Biochemist: What are we starting from?

Structural biologist: A nanobody and its target, a bacterial carrier domain-containing protein.

The target: MSELQRLRDAFRTALDLPADAPVDDLRYQDNEKWDSLAHMSLVAAIEDEFSVMIDTDDVIGMSSFGEAVRILGKYGVDVK

The starting nanobody: QVQLVESGGGSVQPGGSLRLSCVVSGYTSRIRAVGWFRQVPGKGLEWVSGILLRSGLGYYADSVKGRFTISQDNAKNTVYLQMNSLKPEDTAMYYCAALLRDDEIGIFRWYWGKGTQVTVSS

Predicted structure:
């Protein structure tokens, strides 16, 4: 499974979305399911999935799928 | 198996304070987050607060922001919920829960404690 598919699945699981839900353009303000609980769950899933420790500022700034991709790049994960 | 034991509940007057504790055992290195939820009899479960154990970053429902503070003591495997300026509406059974991946089914699940009662009344 590609890194990109793994990230998509993390978003789908954390936000309680269907397994085929489009997530690549997802932004915090565009999805009512992306509340504080979902955000916490998403960060936990990403840290576990990619074996990274995401700093507090990056956790706070992870406001979209695209931003998640950029942030993972900082930690050596090239999401393709 | 993960086990969670809540304590610190009790009765207080409006405006009072309580500190809840959640002692976590089993699988502690695999736990990613701990949360507090509450339930009023006859109502659904409401998320209150959570903490990401790696970063220490706390999250709060809008109804408790500014009044409740979540924190952790990793040496004791304990998560605390400091509840200040308590209101009658905060009366509920409070549960802590741990979020971790279930290796057998490969998905994240919440594992629940048994709860501690908080009652706010004059």
């Amino acid at each position: 499974m590609s890194e990109l598919q793994r990230l998509r699945d993390a978003f789908r699981t954390a936000l309680d979305l269907p397994a085929d839900a489009p997530v690549d353009d997802l932004r915090y303000q565009d999805n009512e399911k992306w509340d504080s609980l979902a955000h916490m769950s998403l960060v936990a899933a990403i840290e576990d999935e990619f074996s990274v420790m995401i700093d507090t500022d990056d956790v706070i700034g992870m406001s979209s799928f695209g931003e998640a991709v950029r942030i993972l790049g900082k930690y050596g994960v090239d999401v393709k | 198996q993960v086990q969670l034991v809540e304590s610190g509940g009790g009765s207080v007057q409006p405006g009072g304070s309580l500190r809840l504790s959640c002692v976590v055992s089993g699988y502690t290195s695999r736990i990613r987050a701990v949360g507090w939820f509450r339930q009023v009899p006859g109502k659904g479960l409401e998320w209150v607060s959570g903490i990401l154990l790696r970063s220490g970053l706390g999250y709060y429902a809008d109804s408790v922001k500014g009044r409740f503070t979540i924190s952790q003591d990793n040496a004791k495997n304990t998560v605390y919920l400091q509840m200040n300026s308590l209101k009658p509406e905060d009366t509920a059974m409070y549960y802590c829960a741990a979020l971790l991946r279930d290796d057998e089914i490969g998905i994240f699940r919440w594992y629940w404690g048994k709860g501690t009662q908080v009652t706010v009344s004059s």

Biochemist: How does the nanobody sit on the target?

Structural biologist: It has no reliable placement. All structures and binding outcomes here are predictions from modelled complexes, not measurements. Numbering runs sequentially along each chain, without an antibody scheme, and the starting design is our current lead.

Biochemist: After Y59I, in CDR2, does the binder hold the target more or less avidly?

Structural biologist: Apparently neither; predicted binding is about the same. A branched aliphatic side chain replaces an aromatic one, but neither design has a dependable pose to interpret. Tyrosine stays.

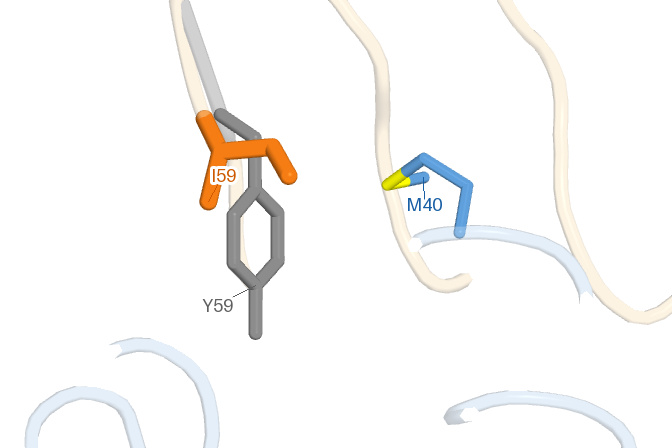
Y59I near target Met40, with the old binder laid onto the new pose; in close-ups the old side chain is gray, the new one orange and target residues blue. Each close-up shows one of several predicted models, with close polar atoms joined by dashes; the description keeps to bonds found in a majority of the models.

Biochemist: Is L52H, also in CDR2, harmful or helpful?

Structural biologist: Harmful, the prediction says, so leucine stays. Histidine is more polar and might suit a greasy surface less well, but with both poses uncertain that is conjecture.

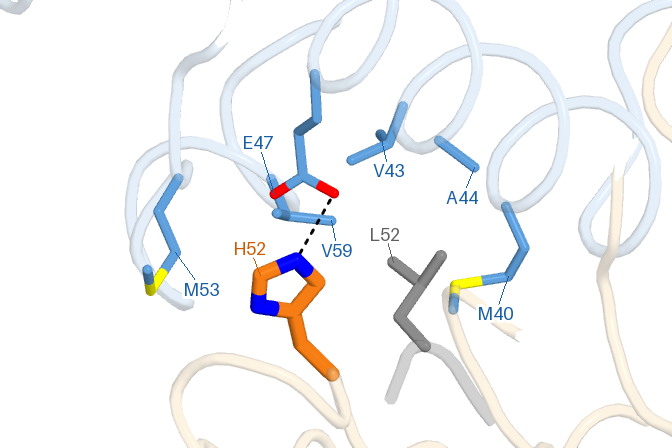
L52H with target Met40, Val43, Ala44, Glu47, Met53 and Val59.

Biochemist: Where does the neighbouring L53I variant stand against the current lead?

Structural biologist: About level in predicted binding. The change only moves a branch in a hydrophobic side chain, and the pose remains unresolved. It is not adopted.

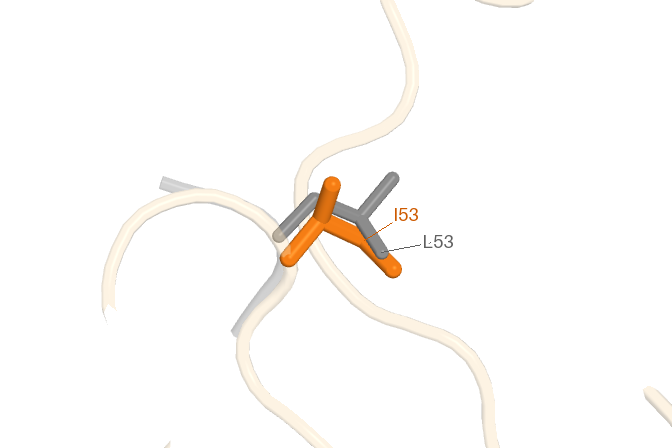
L53I, with no target residue close enough to draw.

Biochemist: Do L52V and S55P in CDR2, with R101K in CDR3, do anything to binding?

Structural biologist: Yes, they are predicted to weaken it, and the set is dropped. Valine shortens a side chain, proline constrains the backbone and lysine keeps a positive charge. With no trustworthy pose, I cannot apportion the loss.

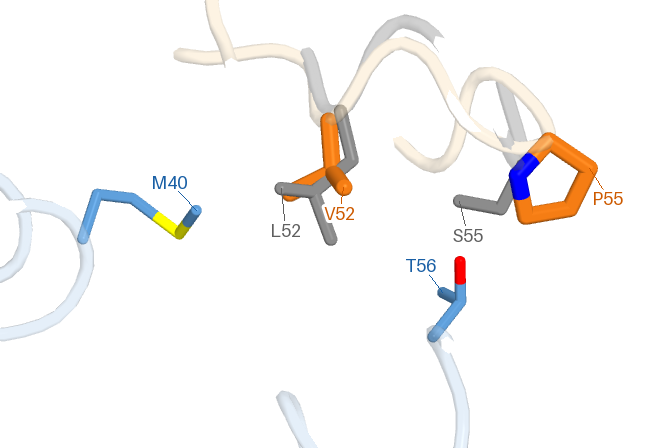
L52V and S55P with target Met40 and Thr56, the old binder laid onto the new pose.

Biochemist: Would you call R101K alone better, worse or a tie?

Structural biologist: Far better, as modelled, and it becomes the current lead. A well-defined pose appears, with binder Lys101 resting against Asp48 on a target helix and forming a salt bridge. Arginine is positive too, so charge alone cannot explain the gain. The result also suggests that L52V, S55P or both spoiled the previous variant.

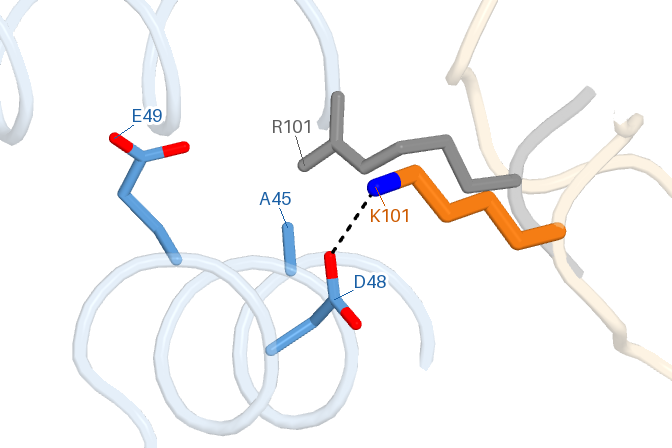
R101K with target Ala45, Asp48 and Glu49.

Biochemist: Is the R109L variant, in CDR3, a stronger binder than the current lead?

Structural biologist: Yes, it is predicted to be stronger, and it takes over as the current lead. Neither arginine nor leucine keeps a steady hold on the target, so contacts do not explain this. An effect on the loop's shape is possible.

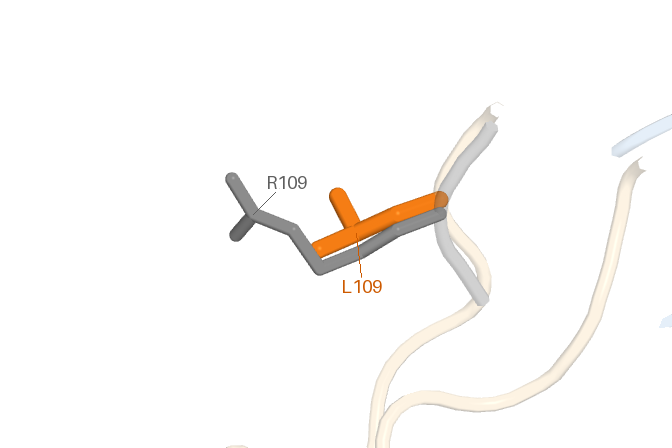
R109L, with no target residue near enough to show.

Biochemist: With L99T in CDR3, is binding more or less avid?

Structural biologist: Much less avid in the prediction, and the pose becomes uncertain. Binder Leu99 only grazes target Met40, Ser41 and Ala44, which seems too little for such a loss. It may fill space or support the loop in a way that the smaller, polar threonine cannot. Leucine stays.

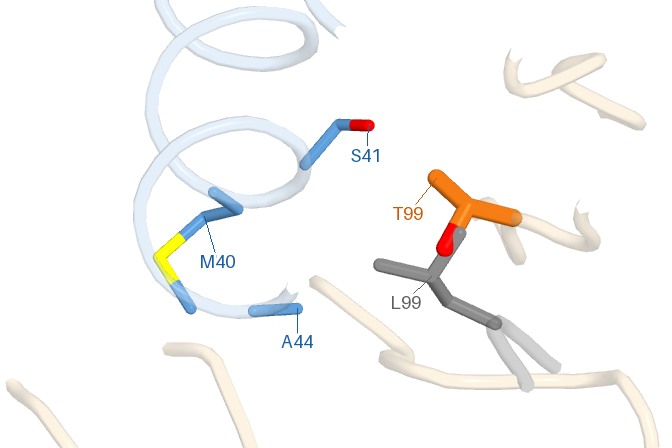
L99T with target Met40, Ser41 and Ala44.

Biochemist: Does I107R, further along CDR3, hurt or help?

Structural biologist: Neither, by the computed comparison. Isoleucine and arginine both lie against target Thr13, perhaps because arginine's hydrocarbon stem can stand in for a nonpolar side chain. The current lead is unchanged.

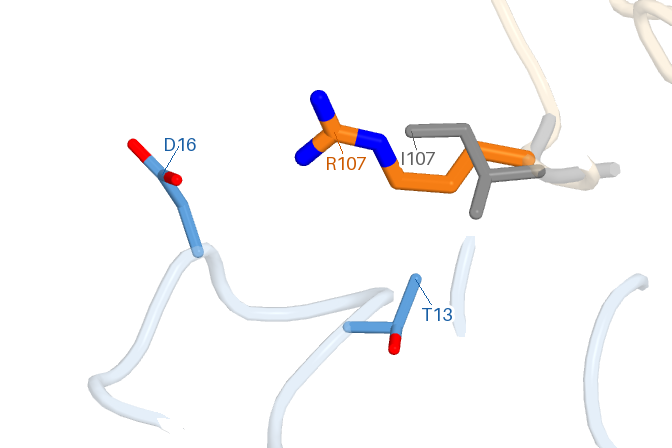
I107R with target Thr13 and Asp16.

Biochemist: Where does a variant combining S55L, I105V and I107R stand?

Structural biologist: Ahead in predicted binding, and all three carry forward into the current lead. Binder Ser55 touches target Thr56, whereas leucine lies against target Asp55 and Val59. Binder position 105 has no lasting contact either way, and 107 stays on target Thr13. Since I107R alone is neutral, leucine's hydrophobic contact is a plausible source of the gain, but no variant isolates it.

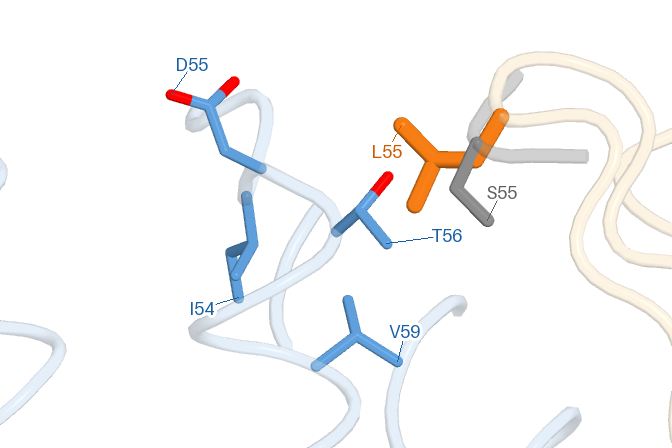
S55L with target Ile54, Asp55, Thr56 and Val59.

Biochemist: Does R32K in CDR1, together with L52H and R54Y, affect binding?

Structural biologist: Yes, it weakens predicted binding greatly, and no reliable pose survives. In the current lead, Arg32 forms salt bridges with target Glu47 and Asp48, and both touches target Ala44 and hydrogen-bonds to its backbone. Binder Leu52 rests on target Met40. Binder Arg54 pairs with target Glu47, leans on Met53 and hydrogen-bonds to the backbone of Ile54.

Lysine lacks arginine's broad hydrogen-bonding group, histidine adds polarity beside a methionine, and tyrosine removes a charge. Any of these could contribute, and none is kept.

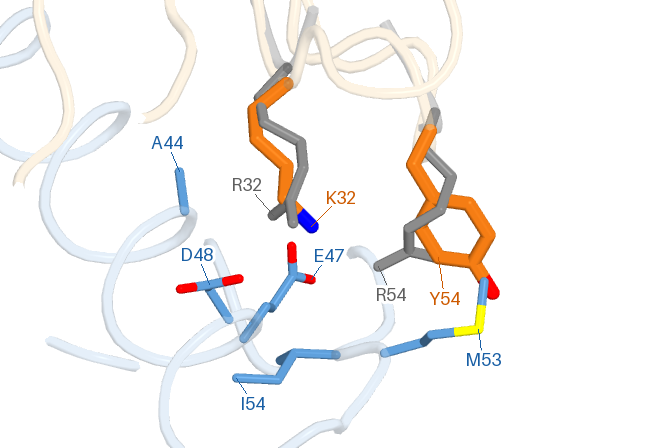
R54Y and R32K with target Ala44, Glu47, Asp48, Met53 and Ile54.

Biochemist: Is I31V, in CDR1, better, worse or a tie?

Structural biologist: A predicted tie. Neither side chain touches the target consistently, so trimming a carbon here probably matters little. Isoleucine stays.

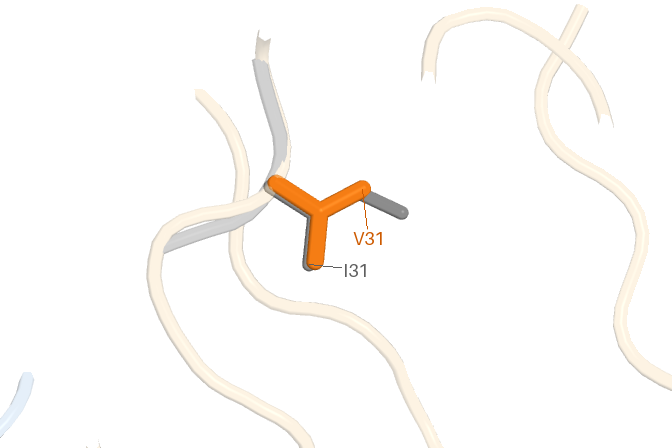
I31V, with no target residue within drawing range.

Biochemist: Is the Y59L variant a stronger binder than the current lead?

Structural biologist: No, it is expected to be weaker, and tyrosine stays. Binder Tyr59 spans target Ser36, His39 and Met40, while leucine reaches only Met40. The broad ring seems to cover this helix better. Y59I was neutral, but in a design with no settled pose, where there may have been little to lose.

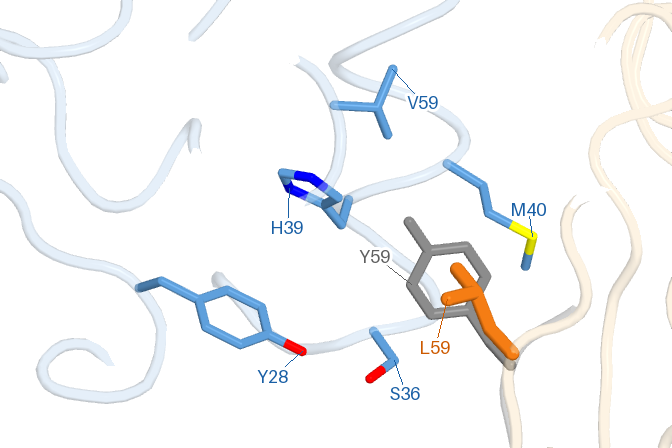
Y59L with target Tyr28, Ser36, His39, Met40 and Val59.

Biochemist: After the reversal K101R, does the binder hold on more or less avidly?

Structural biologist: Apparently neither; modelled binding barely differs. Arginine keeps the salt bridge to target Asp48, though it loses lysine's packing there. Either positive residue seems to serve now, so the large earlier gain apparently depends on the rest of the sequence, in a way the contacts leave unexplained. Lysine stays.

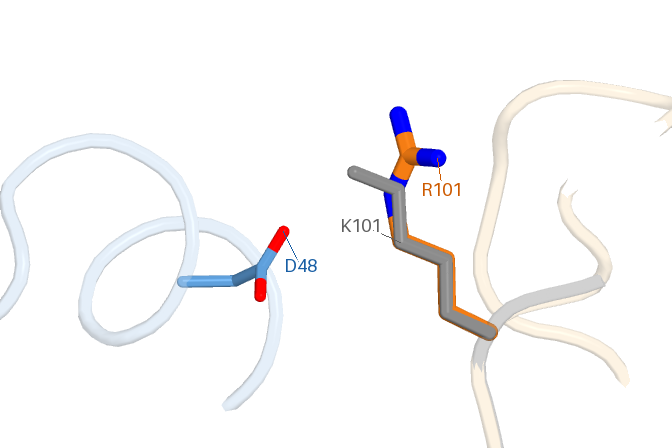
K101R with target Asp48.

Biochemist: Are R32K, R54H and L99R together harmful or helpful?

Structural biologist: Very harmful, in the prediction, and the binder loses its defined placement. Both binder arginines that engage target Glu47 and nearby backbone are replaced, with histidine being shorter and mostly uncharged. A long, charged side chain also replaces binder Leu99 beside target Met40, Ser41 and Ala44. Their separate effects are unknown, and the current lead stands.

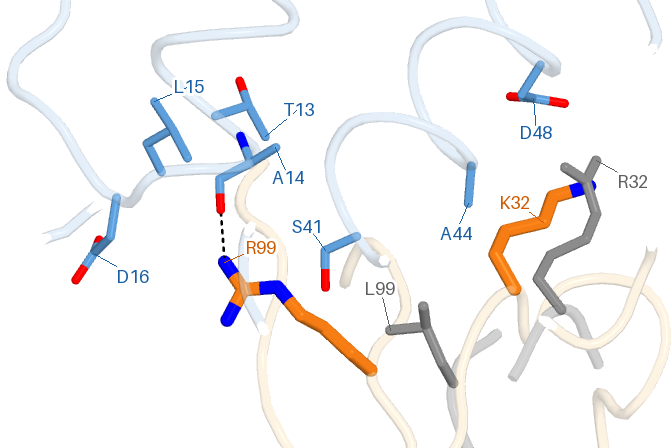
L99R and R32K with target Thr13, Ala14, Leu15, Asp16, Ser41, Ala44 and Asp48.

Biochemist: Where does R54I on its own stand?

Structural biologist: Far behind the current lead in predicted binding. Isoleucine still touches target Met53, but the salt bridge to target Glu47 and the hydrogen bond to the target's Ile54 backbone are gone. That points to arginine's charged tip as the valuable part, and fits the losses in the variants carrying tyrosine or histidine here. Arginine stays.

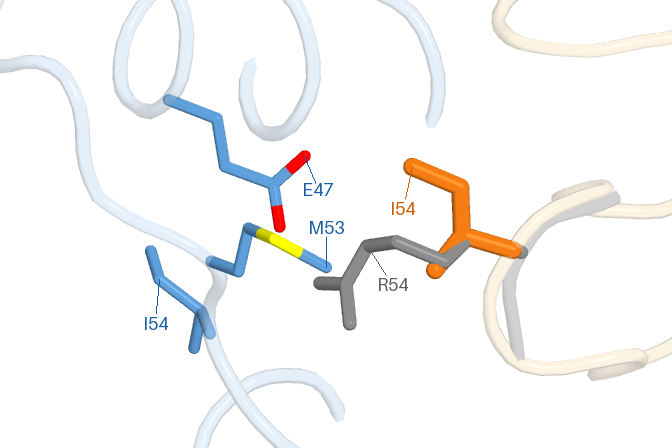
R54I with target Glu47, Met53 and Ile54.

Biochemist: Do L55P, L57N and Y59D, all in CDR2, do anything to binding?

Structural biologist: Yes, they sharply weaken it as modelled, leaving the pose in doubt. In the current lead, Leu55 meets target Asp55 and Val59, Leu57 covers target Thr56, Val59 and Ile60, and Tyr59 lies across target Ser36, His39 and Met40. Proline may distort the loop, while asparagine and aspartate bring polarity to largely nonpolar contacts. No single change can be blamed, and all are discarded.

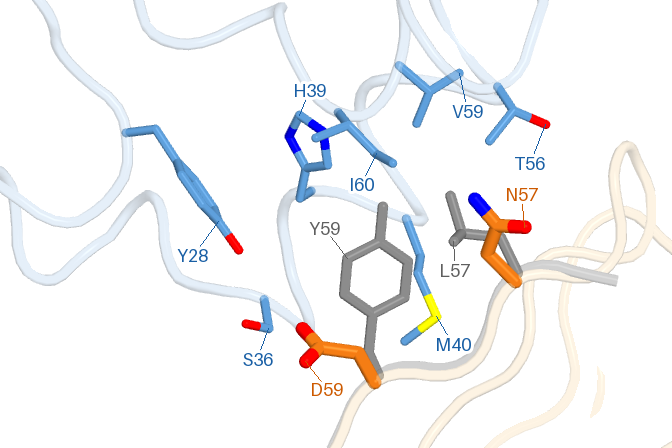
Y59D and L57N with target Tyr28, Ser36, His39, Met40, Thr56, Val59 and Ile60, the variant laid onto the earlier design's pose.

Biochemist: Which design is best overall?

Structural biologist: The one carrying S55L, R101K, I105V, I107R and R109L. It is predicted to bind far better than the start, with a confidently modelled interface.

Its sequence: QVQLVESGGGSVQPGGSLRLSCVVSGYTSRIRAVGWFRQVPGKGLEWVSGILLRLGLGYYADSVKGRFTISQDNAKNTVYLQMNSLKPEDTAMYYCAALLKDDEVGRFLWYWGKGTQVTVSS

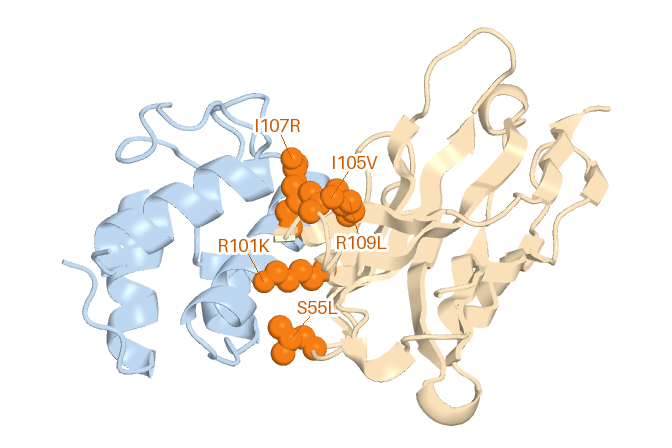
The whole final complex, target pale blue and binder pale orange, with side chains that differ from the start as orange spheres.

Biochemist: So what does this target want from a binder?

Structural biologist: The predictions favor positive side chains facing target Glu47 and Asp48. That means arginine at binder position 54, lysine or arginine at 101, and probably arginine at 32, which is never changed alone. The arginines at 32 and 54 also hydrogen-bond to the target's backbone.

Next to that, they favor hydrophobic and aromatic cover. Binder Leu52 and Tyr59 meet target Met40, while binder Leu55 and Leu57 meet target Val59. Binder Phe37, Trp47 and Trp110 gather around target Leu37, and binder Phe108 lies on target Ala44, Ala45 and Asp48, though none of those aromatics is varied. Leucine is also preferred at binder positions 99 and 109, despite little or no direct contact, while 31 and 107 tolerate the changes tried.

The predictions argue against removing the charge from binder Arg54, shrinking Tyr59 or making Leu52 or Leu99 polar. Less certainly, since the evidence comes from combined changes, they argue against proline at binder position 55 and polar replacements at 57 and 59.